# Reshaping a minibinder against YajC

The target was the preprotein translocase subunit YajC from Bacteroidota.

Target sequence: MKNLLLLLFILFLSFKTFAQQTDQEGIKQTINTLFDAMRKGDSTLLRSTFAKDIVFQSIANKKNGSVALVTENANDFIKQIGTPHKEVYDEQIVYSDIKIDGDLASVWAPYKFYLGKTFSHCGVDVFQLLKNKDGWKIIYIVDTRRKDNCI

Starting binder sequence: DDEEDEEEIRRMKEIYQILERILDEYIEENEDELSEEEVEQLYRLLIEFIDGQSDVDYYPFPF

Predicted starting complex, target first:
């Protein structure tokens, strides 16, 4: 009796660990696909990572020292990526934190952006994702941008 | 205000995309005469020029 209960408990813990790892892999796959699409200039692949009504924002500093919250058009971003350009749009991230609550995920990812080999800027990307029947989709992106003090 | 900042960024993004296309074409046409270092310097100058044109520190890339 006690040995069977312990075995069932161990199997239960194993299933929870596997489900959590599978969600982490799915979340990373979606985000990695976004940056691969950017590197390839593949607007169809890029769009496949977004939810239909994605919100896309940046936190930017103004010269007067105040802070702006800028909302961007996701279709304009997708068009920019898909427009022929000679240098690769290369964003390199680190997954510093991934939080998961069922079908919701939040990702904190420091980044460096390169235009080909030329450093442009760095900051932190924050992603919010939703899991639906088609997998993990990005519903919100916000970033910070700076030239130094990269993480 | 937020609406003015968003309009300025949209304008800067449009200007960047035009200048990027012009620079890409110039580099393609002069491929035999430009080193990798010179090409990198030209894109750096483009980035620096655009950065200097706005009251908002917005880099004209998706992230």
């Amino acid at each position: 009796m006690k040995n069977l209960l312990l075995l069932l408990f161990i199997l239960f813990l194993s299933f929870k660990t596997f489900a959590q790892q599978t969600d982490q892999e799915g979340i990373k796959q979606t985000i990695n696909t976004l940056f691969d699409a950017m590197r390839k200039g593949d607007s169809t692949l890029l769009r496949s990572t977004f939810a239909k009504d994605i919100v896309f924002q940046s936190i930017a500093n103004k010269k007067n020292g105040s802070v702006a919250l800028v909302t961007e058009n996701a279709n304009d971003f997708i068009k920019q990526i898909g427009t022929p350009h000679k240098e690769v749009y290369d964003e390199q991230i680190v997954y510093s934190d991934i939080k998961i609550d069922g079908d919701l995920a939040s990702v904190w990812a420091p980044y460096k952006f390169y235009l080909g080999k030329t450093f442009s800027h760095c900051g932190v990307d924050v992603f919010q994702l939703l899991k639906n029947k088609d997998g993990w989709k990005i519903i919100y992106i916000v970033d910070t941008r700076r030239k130094d003090n990269c993480i | 205000d937020d609406e003015e900042d968003e309009e300025e960024i949209r304008r800067m993004k449009e200007i960047y995309q035009i200048l990027e296309r012009i620079l890409d074409e110039y580099i393609e046409e002069n491929e035999d005469e430009l080193s990798e270092e010179e090409v990198e310097q030209l894109y750096r100058l483009l980035i620096e020029f655009i950065d200097g044109q706005s009251d908002v520190d917005y880099y004209p890339f998706p992230f």

All structures and outcomes here were computed, so they describe predicted interface quality and were never checked by experiment.

## Round 1

The calculation favored the binder swaps Lys13Arg, Ile47Phe and Val56Ile, and this design became the template, the best so far and the base for further swaps. On the second helix, Phe47 kept the contacts with target Leu115 and Ser120 and added Thr118, plausibly because a ring covers more surface. On the first helix, Arg13 retained the salt bridge to target Glu72 and also hydrogen-bonded to Gln80. Ile56, in the C-terminal tail, lay against target Lys62 as valine had.

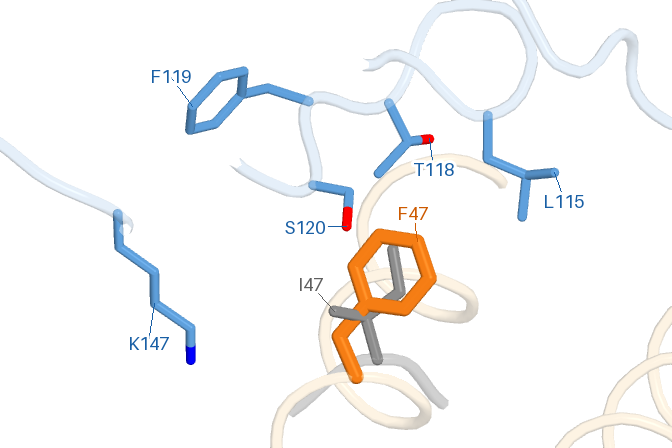
Ile47Phe beside target Leu115, Thr118 and Ser120, with the old side chain gray, the new one orange and target residues blue. In every panel, a dashed line is a polar contact in that particular model; some don't hold up in repeat predictions, and the text doesn't count them.

## Round 2

Glu6Leu, Phe47Met and Phe63Arg were disfavored, so the template stayed. The binder's terminal Phe63 had nestled among hydrophobic target residues. Arginine formed salt bridges with target Glu91, Asp125 and Asp143, but left Leu34, Phe35 and Met38 and approached the positive Arg145. Those bridges may not have repaid the cost of burying a charge. Leu6 only grazed target Thr71, and Met47 lost target Leu115.

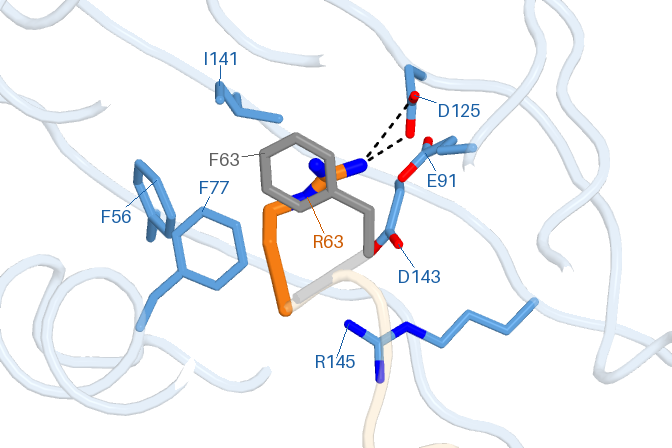
Phe63Arg among target Phe56, Glu91, Asp125, Asp143 and Arg145.

## Round 3

The calculation was indifferent to Arg13Asn with Asp57Leu, and neither was kept. The short Asn13 gave up arginine's bonds to target Glu72 and Gln80. Leu57 traded a salt bridge with target Lys63 for nonpolar contact, while preserving the backbone hydrogen bond to target Asn61, which needs no particular side chain.

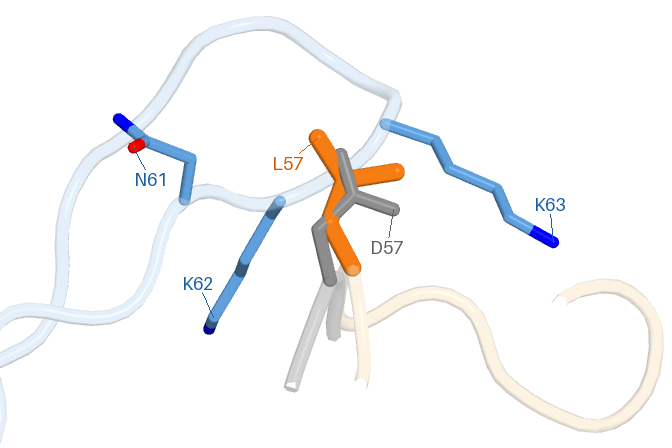
Asp57Leu beside target Asn61, Lys62 and Lys63.

## Round 4

Glu20Ile and Ile56Gly were strongly disfavored and dropped. Glu20, on the first helix, had hydrogen-bonded to target Tyr89, and Ile56 had rested on target Lys62. The variant could not be placed reliably on the target, so its contacts were unknown. An isoleucine side chain cannot make that hydrogen bond, and glycine may have loosened the tail.

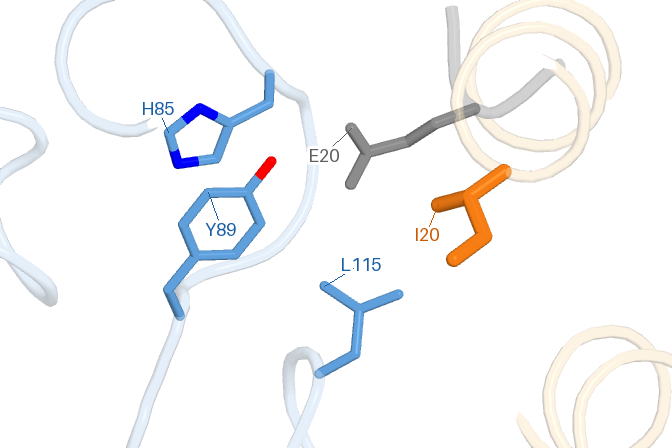
Glu20Ile with target His85, Tyr89 and Leu115.

## Round 5

Together, Gln17Lys, Glu28Phe and Phe47Ile were disfavored, leaving the template unchanged. Lys17 lost glutamine's contact with target Gln80, and Phe28 lost glutamate's with target Lys86. Ile47 touched target Ser120 but missed Leu115 and Thr118. This fitted a preference for a ring at 47, although the other losses could also explain the result.

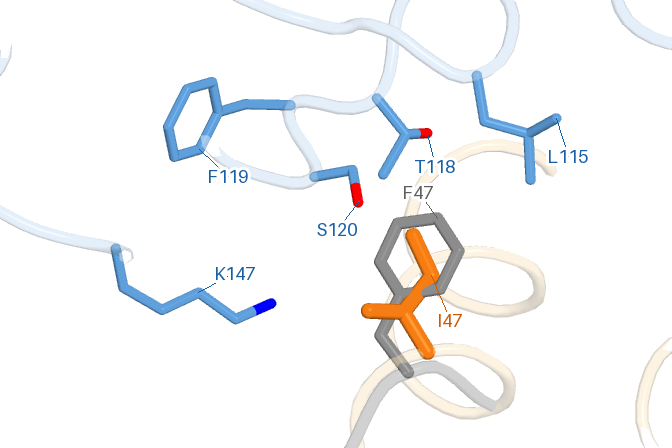
Phe47Ile near target Leu115, Thr118 and Ser120.

## Round 6

Glu28Asp and Tyr58Leu made little difference and were not adopted. Asp28 gained a salt bridge to target Lys86 as binder Glu31 lost its own, suggesting that one acid simply replaced another. In the tail, Leu58 abandoned tyrosine's contacts with target Glu72 and Arg145, which were apparently dispensable or compensated elsewhere.

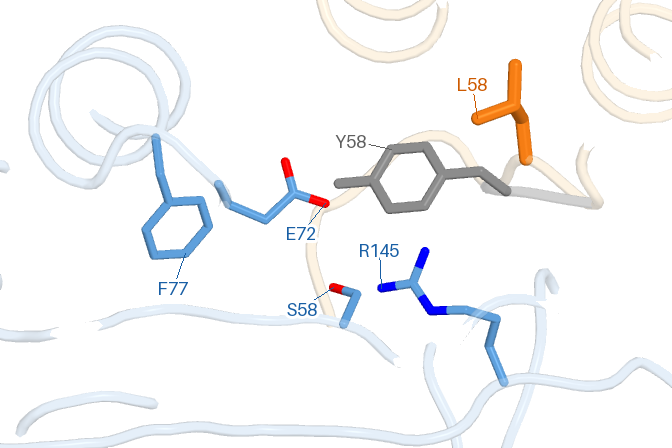
Tyr58Leu near target Glu72 and Arg145.

## Round 7

The calculation disfavored Glu6Ser with Phe47Asn, and the template stood. Ser6 hydrogen-bonded to the backbone of target Thr71, a residue glutamate had leaned on. Asn47, however, made no lasting contact where phenylalanine had covered target Leu115, Thr118 and Ser120. A small polar amide probably suited that patch poorly.

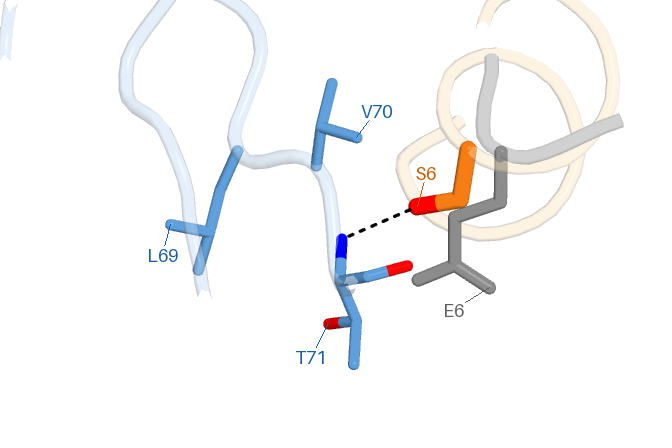
Glu6Ser beside target Leu69, Val70 and Thr71.

## Round 8

Glu36Asp plus Tyr59Thr came out about level with the template, which was retained. Asp36, on the second helix, preserved the salt bridge to target Lys117 despite its shorter reach. Thr59 lost tyrosine's contacts with target Arg146 and Lys147, but still touched His121 and hydrogen-bonded to Arg145. Both smaller residues seemed to keep the essentials.

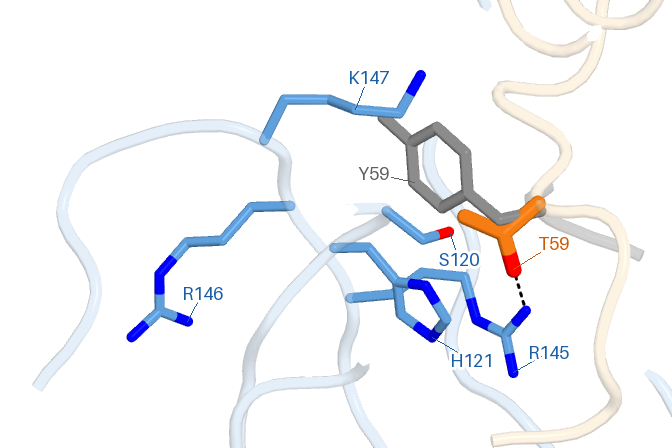
Tyr59Thr with target His121, Arg145, Arg146 and Lys147.

## Round 9

Glu20Ser and Phe61Met were heavily disfavored and discarded. Ser20 no longer reached target Tyr89. Met61 stayed on target Phe113 but shifted from Ser120 and His121 toward Phe77, Gln80, Ile81 and Tyr89, losing its backbone hydrogen bond to Arg145. As in round 4, removing Glu20 accompanied a large setback, though neither round isolated it.

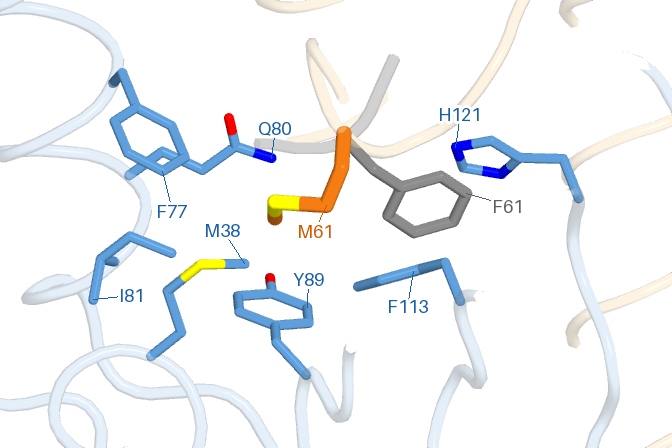
Phe61Met among target Phe77, Gln80, Tyr89, Phe113 and His121.

## Round 10

Ile9Val and Glu40Thr were favored, and both entered the template. Val9 kept isoleucine's contact with target Val70, while Thr40 rested on target Thr118 where glutamate had touched Lys117. New hydrogen bonds linked binder Glu6 to target Thr71 and the backbone of binder Pro62 to target Ser58. The smaller side chains may have let the binder settle more comfortably.

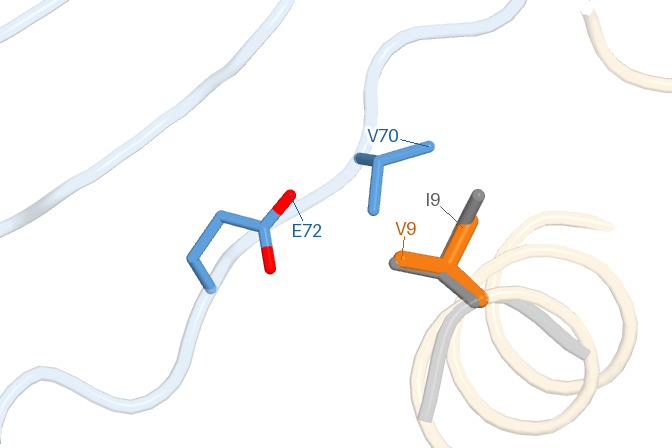
Ile9Val beside target Val70 and Glu72.

## Round 11

The calculation favored Phe61Val with Phe63Ile, making this the next template. Val61 kept target Tyr89 and Phe113 but let go of Gln80 and Arg145. Ile63 held the hydrophobic pocket of target Leu34, Phe35, Met38, Phe56, Phe77 and Ile141, added Phe127, and bonded through its backbone to His121. Compact branched side chains perhaps fitted this space better than a pair of rings.

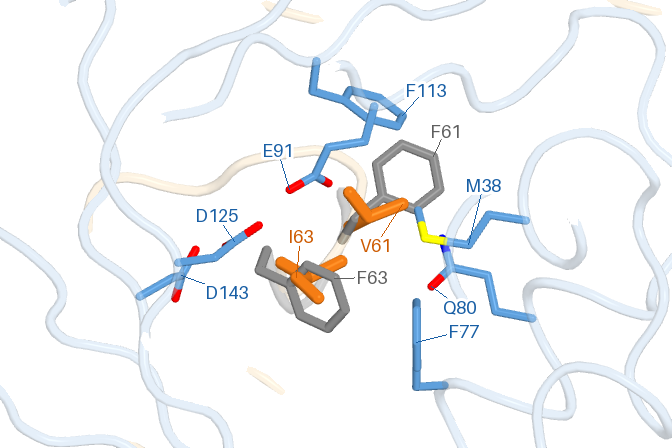
Phe63Ile and Phe61Val among target Met38, Phe77, Gln80 and Phe113.

## Round 12

Thr40Leu, Tyr43Asn and Pro60Leu were sharply disfavored, and none was kept. On the second helix, Asn43 hydrogen-bonded to target Thr118 but lost tyrosine's contacts with Glu87 and Leu115. Leu40 added target Lys117, and Leu60 moved from target Ser120 to Tyr89 and Leu115. Losing the aromatic surface, or proline's stiffening of the tail, may have outweighed the additions.

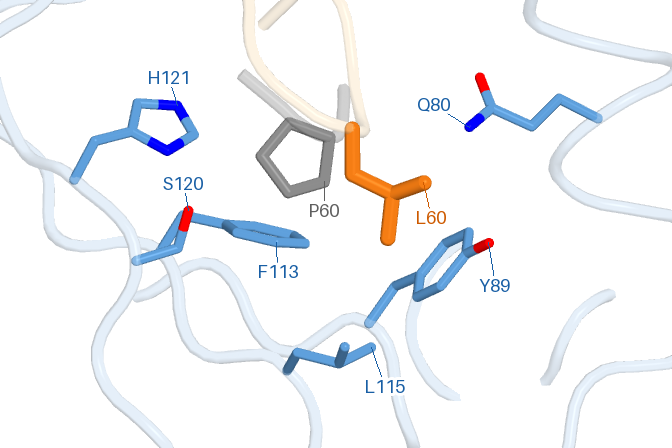
Pro60Leu near target Gln80, Tyr89, Leu115 and Ser120.

## Round 13

Ile56Gln with Ile63Thr was disfavored by a wide margin, so the template held. Gln56 still lay against target Lys62, although binder Asp51 and Asp57 lost their salt bridges to target Lys63. Thr63 hydrogen-bonded to target Glu91 and Tyr111 but kept only Phe56 of isoleucine's hydrophobic partners. An underfilled pocket was a likely cause.

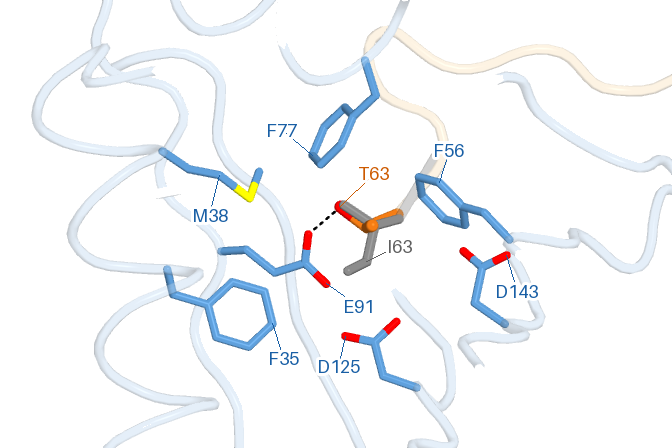
Ile63Thr among target Phe35, Met38, Phe56, Phe77 and Glu91.

## Round 14

The calculation strongly disfavored Glu6Ala and Ile63Phe, and both were set aside. Ala6 lost glutamate's hydrogen bonds to target Thr71 and scarcely reached Val70. Phe63 occupied the pocket but lacked the contact with target Phe127 and the backbone bond to His121. Phenylalanine had served in earlier templates, so the drop might have reflected Ala6, a poor match with binder Val61, or both.

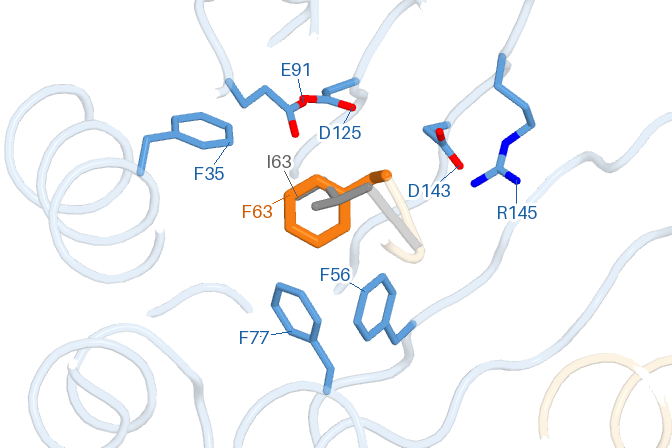
Ile63Phe among target Phe35, Phe56, Phe77 and Asp143.

## Round 15

Gln17Leu and Thr40Ser were favored and carried into the template. Leu17 lay against target Gln80 as glutamine had, now offering a nonpolar surface. Ser40 kept the contact with target Thr118 and added a hydrogen bond to it. Binder Arg13 exchanged its salt bridge with target Glu72 for a hydrogen bond to Gln80. Either swap could have supplied the gain.

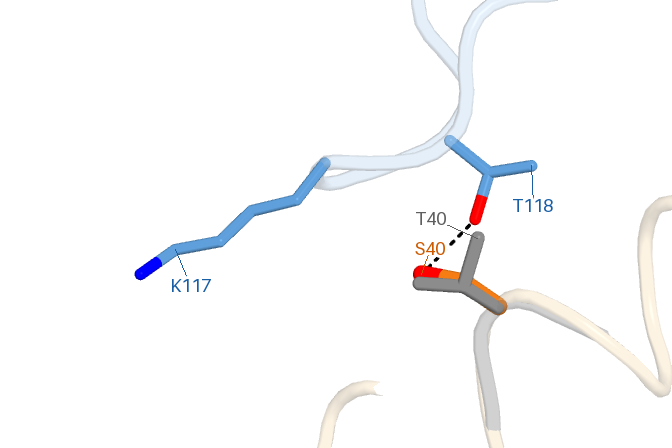
Thr40Ser beside target Lys117 and Thr118.

## Round 16

Glu6Lys paired with Ser40Asn was disfavored and went no further. Lys6 only brushed target Val70 and Thr71, and its amine could not accept hydrogen bonds as glutamate had. Asn40 still bonded to target Thr118 but sat less snugly against it. A new salt bridge between binder Arg10 and target Asp76 apparently did not compensate.

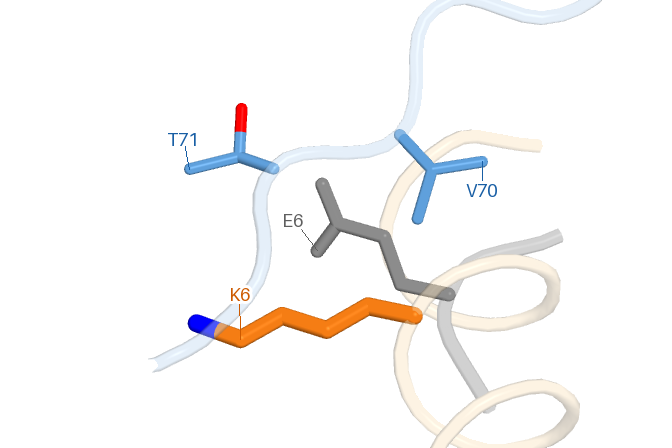
Glu6Lys beside target Val70 and Thr71.

## Round 17

The calculation disfavored Asp5Met and Glu6Met, so the template kept both acids. Met5 touched target Ala68 and Val70 but forfeited the salt bridge to Lys62. Met6 touched target Thr71 without glutamate's hydrogen bonds. Along this target strand, hydrophobic contact seemed a poor substitute for polar pairing.

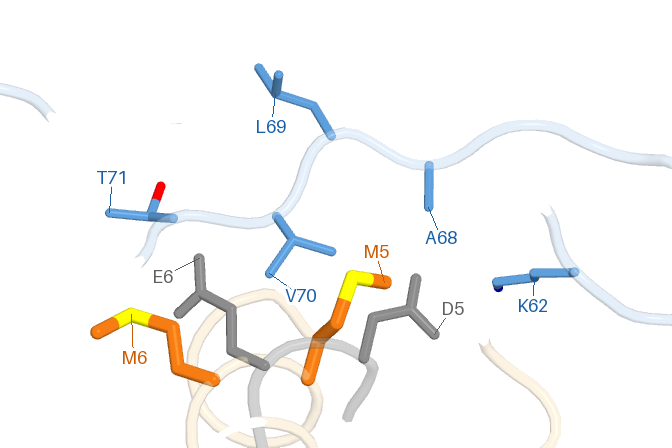
Asp5Met and Glu6Met near target Lys62, Ala68, Val70 and Thr71.

## Round 18

Ile27Asp and Asp57Tyr were disfavored and left out. Asp27, on the first helix, still touched target Lys86 but brought a negative charge near Glu87. Tyr57 kept the backbone bond to target Asn61 and spread over Lys62 and Lys63, while the salt bridges to Lys63 from binder positions 51 and 57 vanished. Poorer charge matching was a plausible explanation.

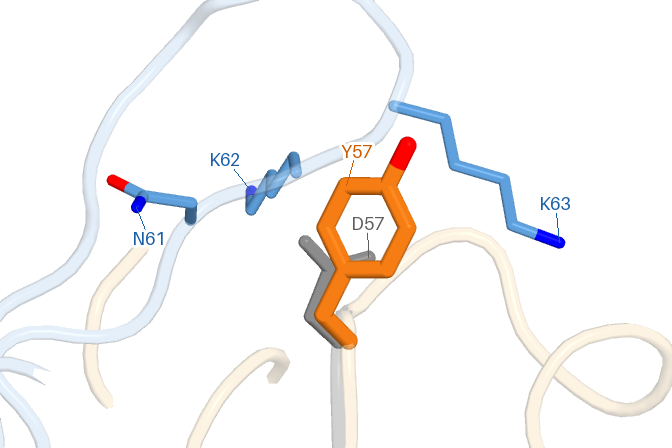
Asp57Tyr beside target Asn61, Lys62 and Lys63.

## Round 19

Tyr16Ile, Pro60Thr and Val61Asp were strongly disfavored, and the template remained. Asp61 formed a salt bridge with target Arg145, but carried its charge close to acidic Glu91 and to Phe113, valine's nonpolar partner. Thr60 lost proline's backbone bond to target Gln80 and most of its packing. Binder position 16 had hardly touched the target, so the tail swaps were the likelier cause.

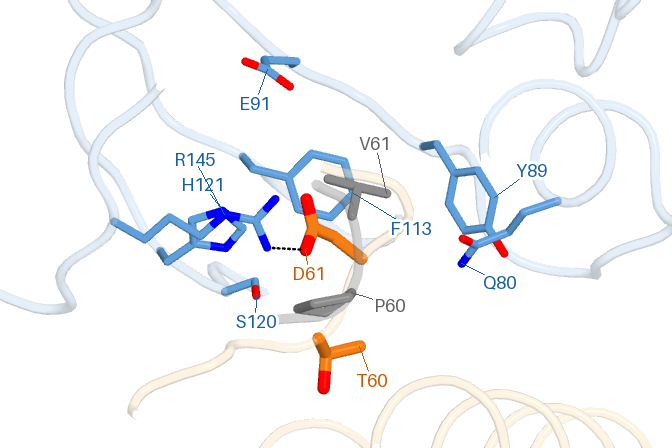
Val61Asp and Pro60Thr among target Gln80, Glu91, Phe113 and Arg145.

## The final design and what the target wanted

The template from round 15 was the best overall, strongly favored over the start and with a confidently predicted interface. It carried Ile9Val, Lys13Arg, Gln17Leu, Glu40Ser, Ile47Phe, Val56Ile, Phe61Val and Phe63Ile.

Final binder sequence: DDEEDEEEVRRMREIYLILERILDEYIEENEDELSEEEVSQLYRLLFEFIDGQSDIDYYPVPI

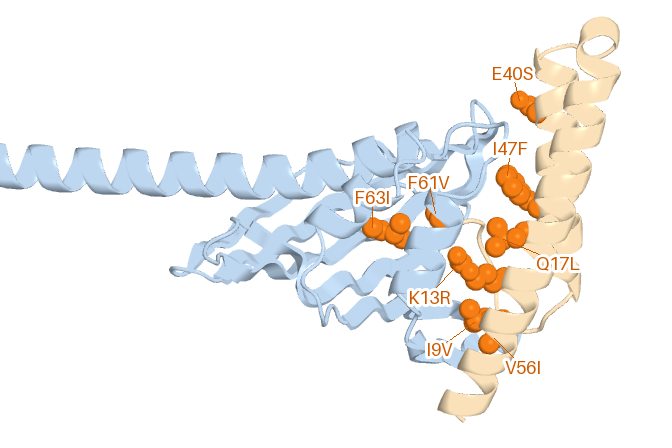
The final complex, with the target pale blue, the binder pale orange and side chains that differ from the start as orange spheres.

Because swaps always came in groups, the preferences of single positions remained inferences. In the binder's tail, the predictions favored compact hydrophobic residues: Ile63 in the pocket around target Phe35, Phe56 and Phe77, and Val61 on target Phe113, preceded by a rigid Pro60. On the second helix they favored aromatic rings at 43 and 47 over target Leu115, and a small hydroxyl side chain at 40 beside target Thr118.

Around this core, the predictions favored keeping the binder's acids with their target partners: Asp5 with Lys62, Glu6 with Thr71 and Glu20 with Tyr89. Binder positions 13, 28, 36, 58 and 59 appeared more forgiving, and 57 tolerated leucine in one pairing.

The changes to avoid, by these predictions, were polar or charged residues at binder positions 61 and 63, even when they gained salt bridges, along with removing the rings at 43 and 47, replacing Glu6 or Glu20, putting glycine at 56, and adding an acid next to target Glu87.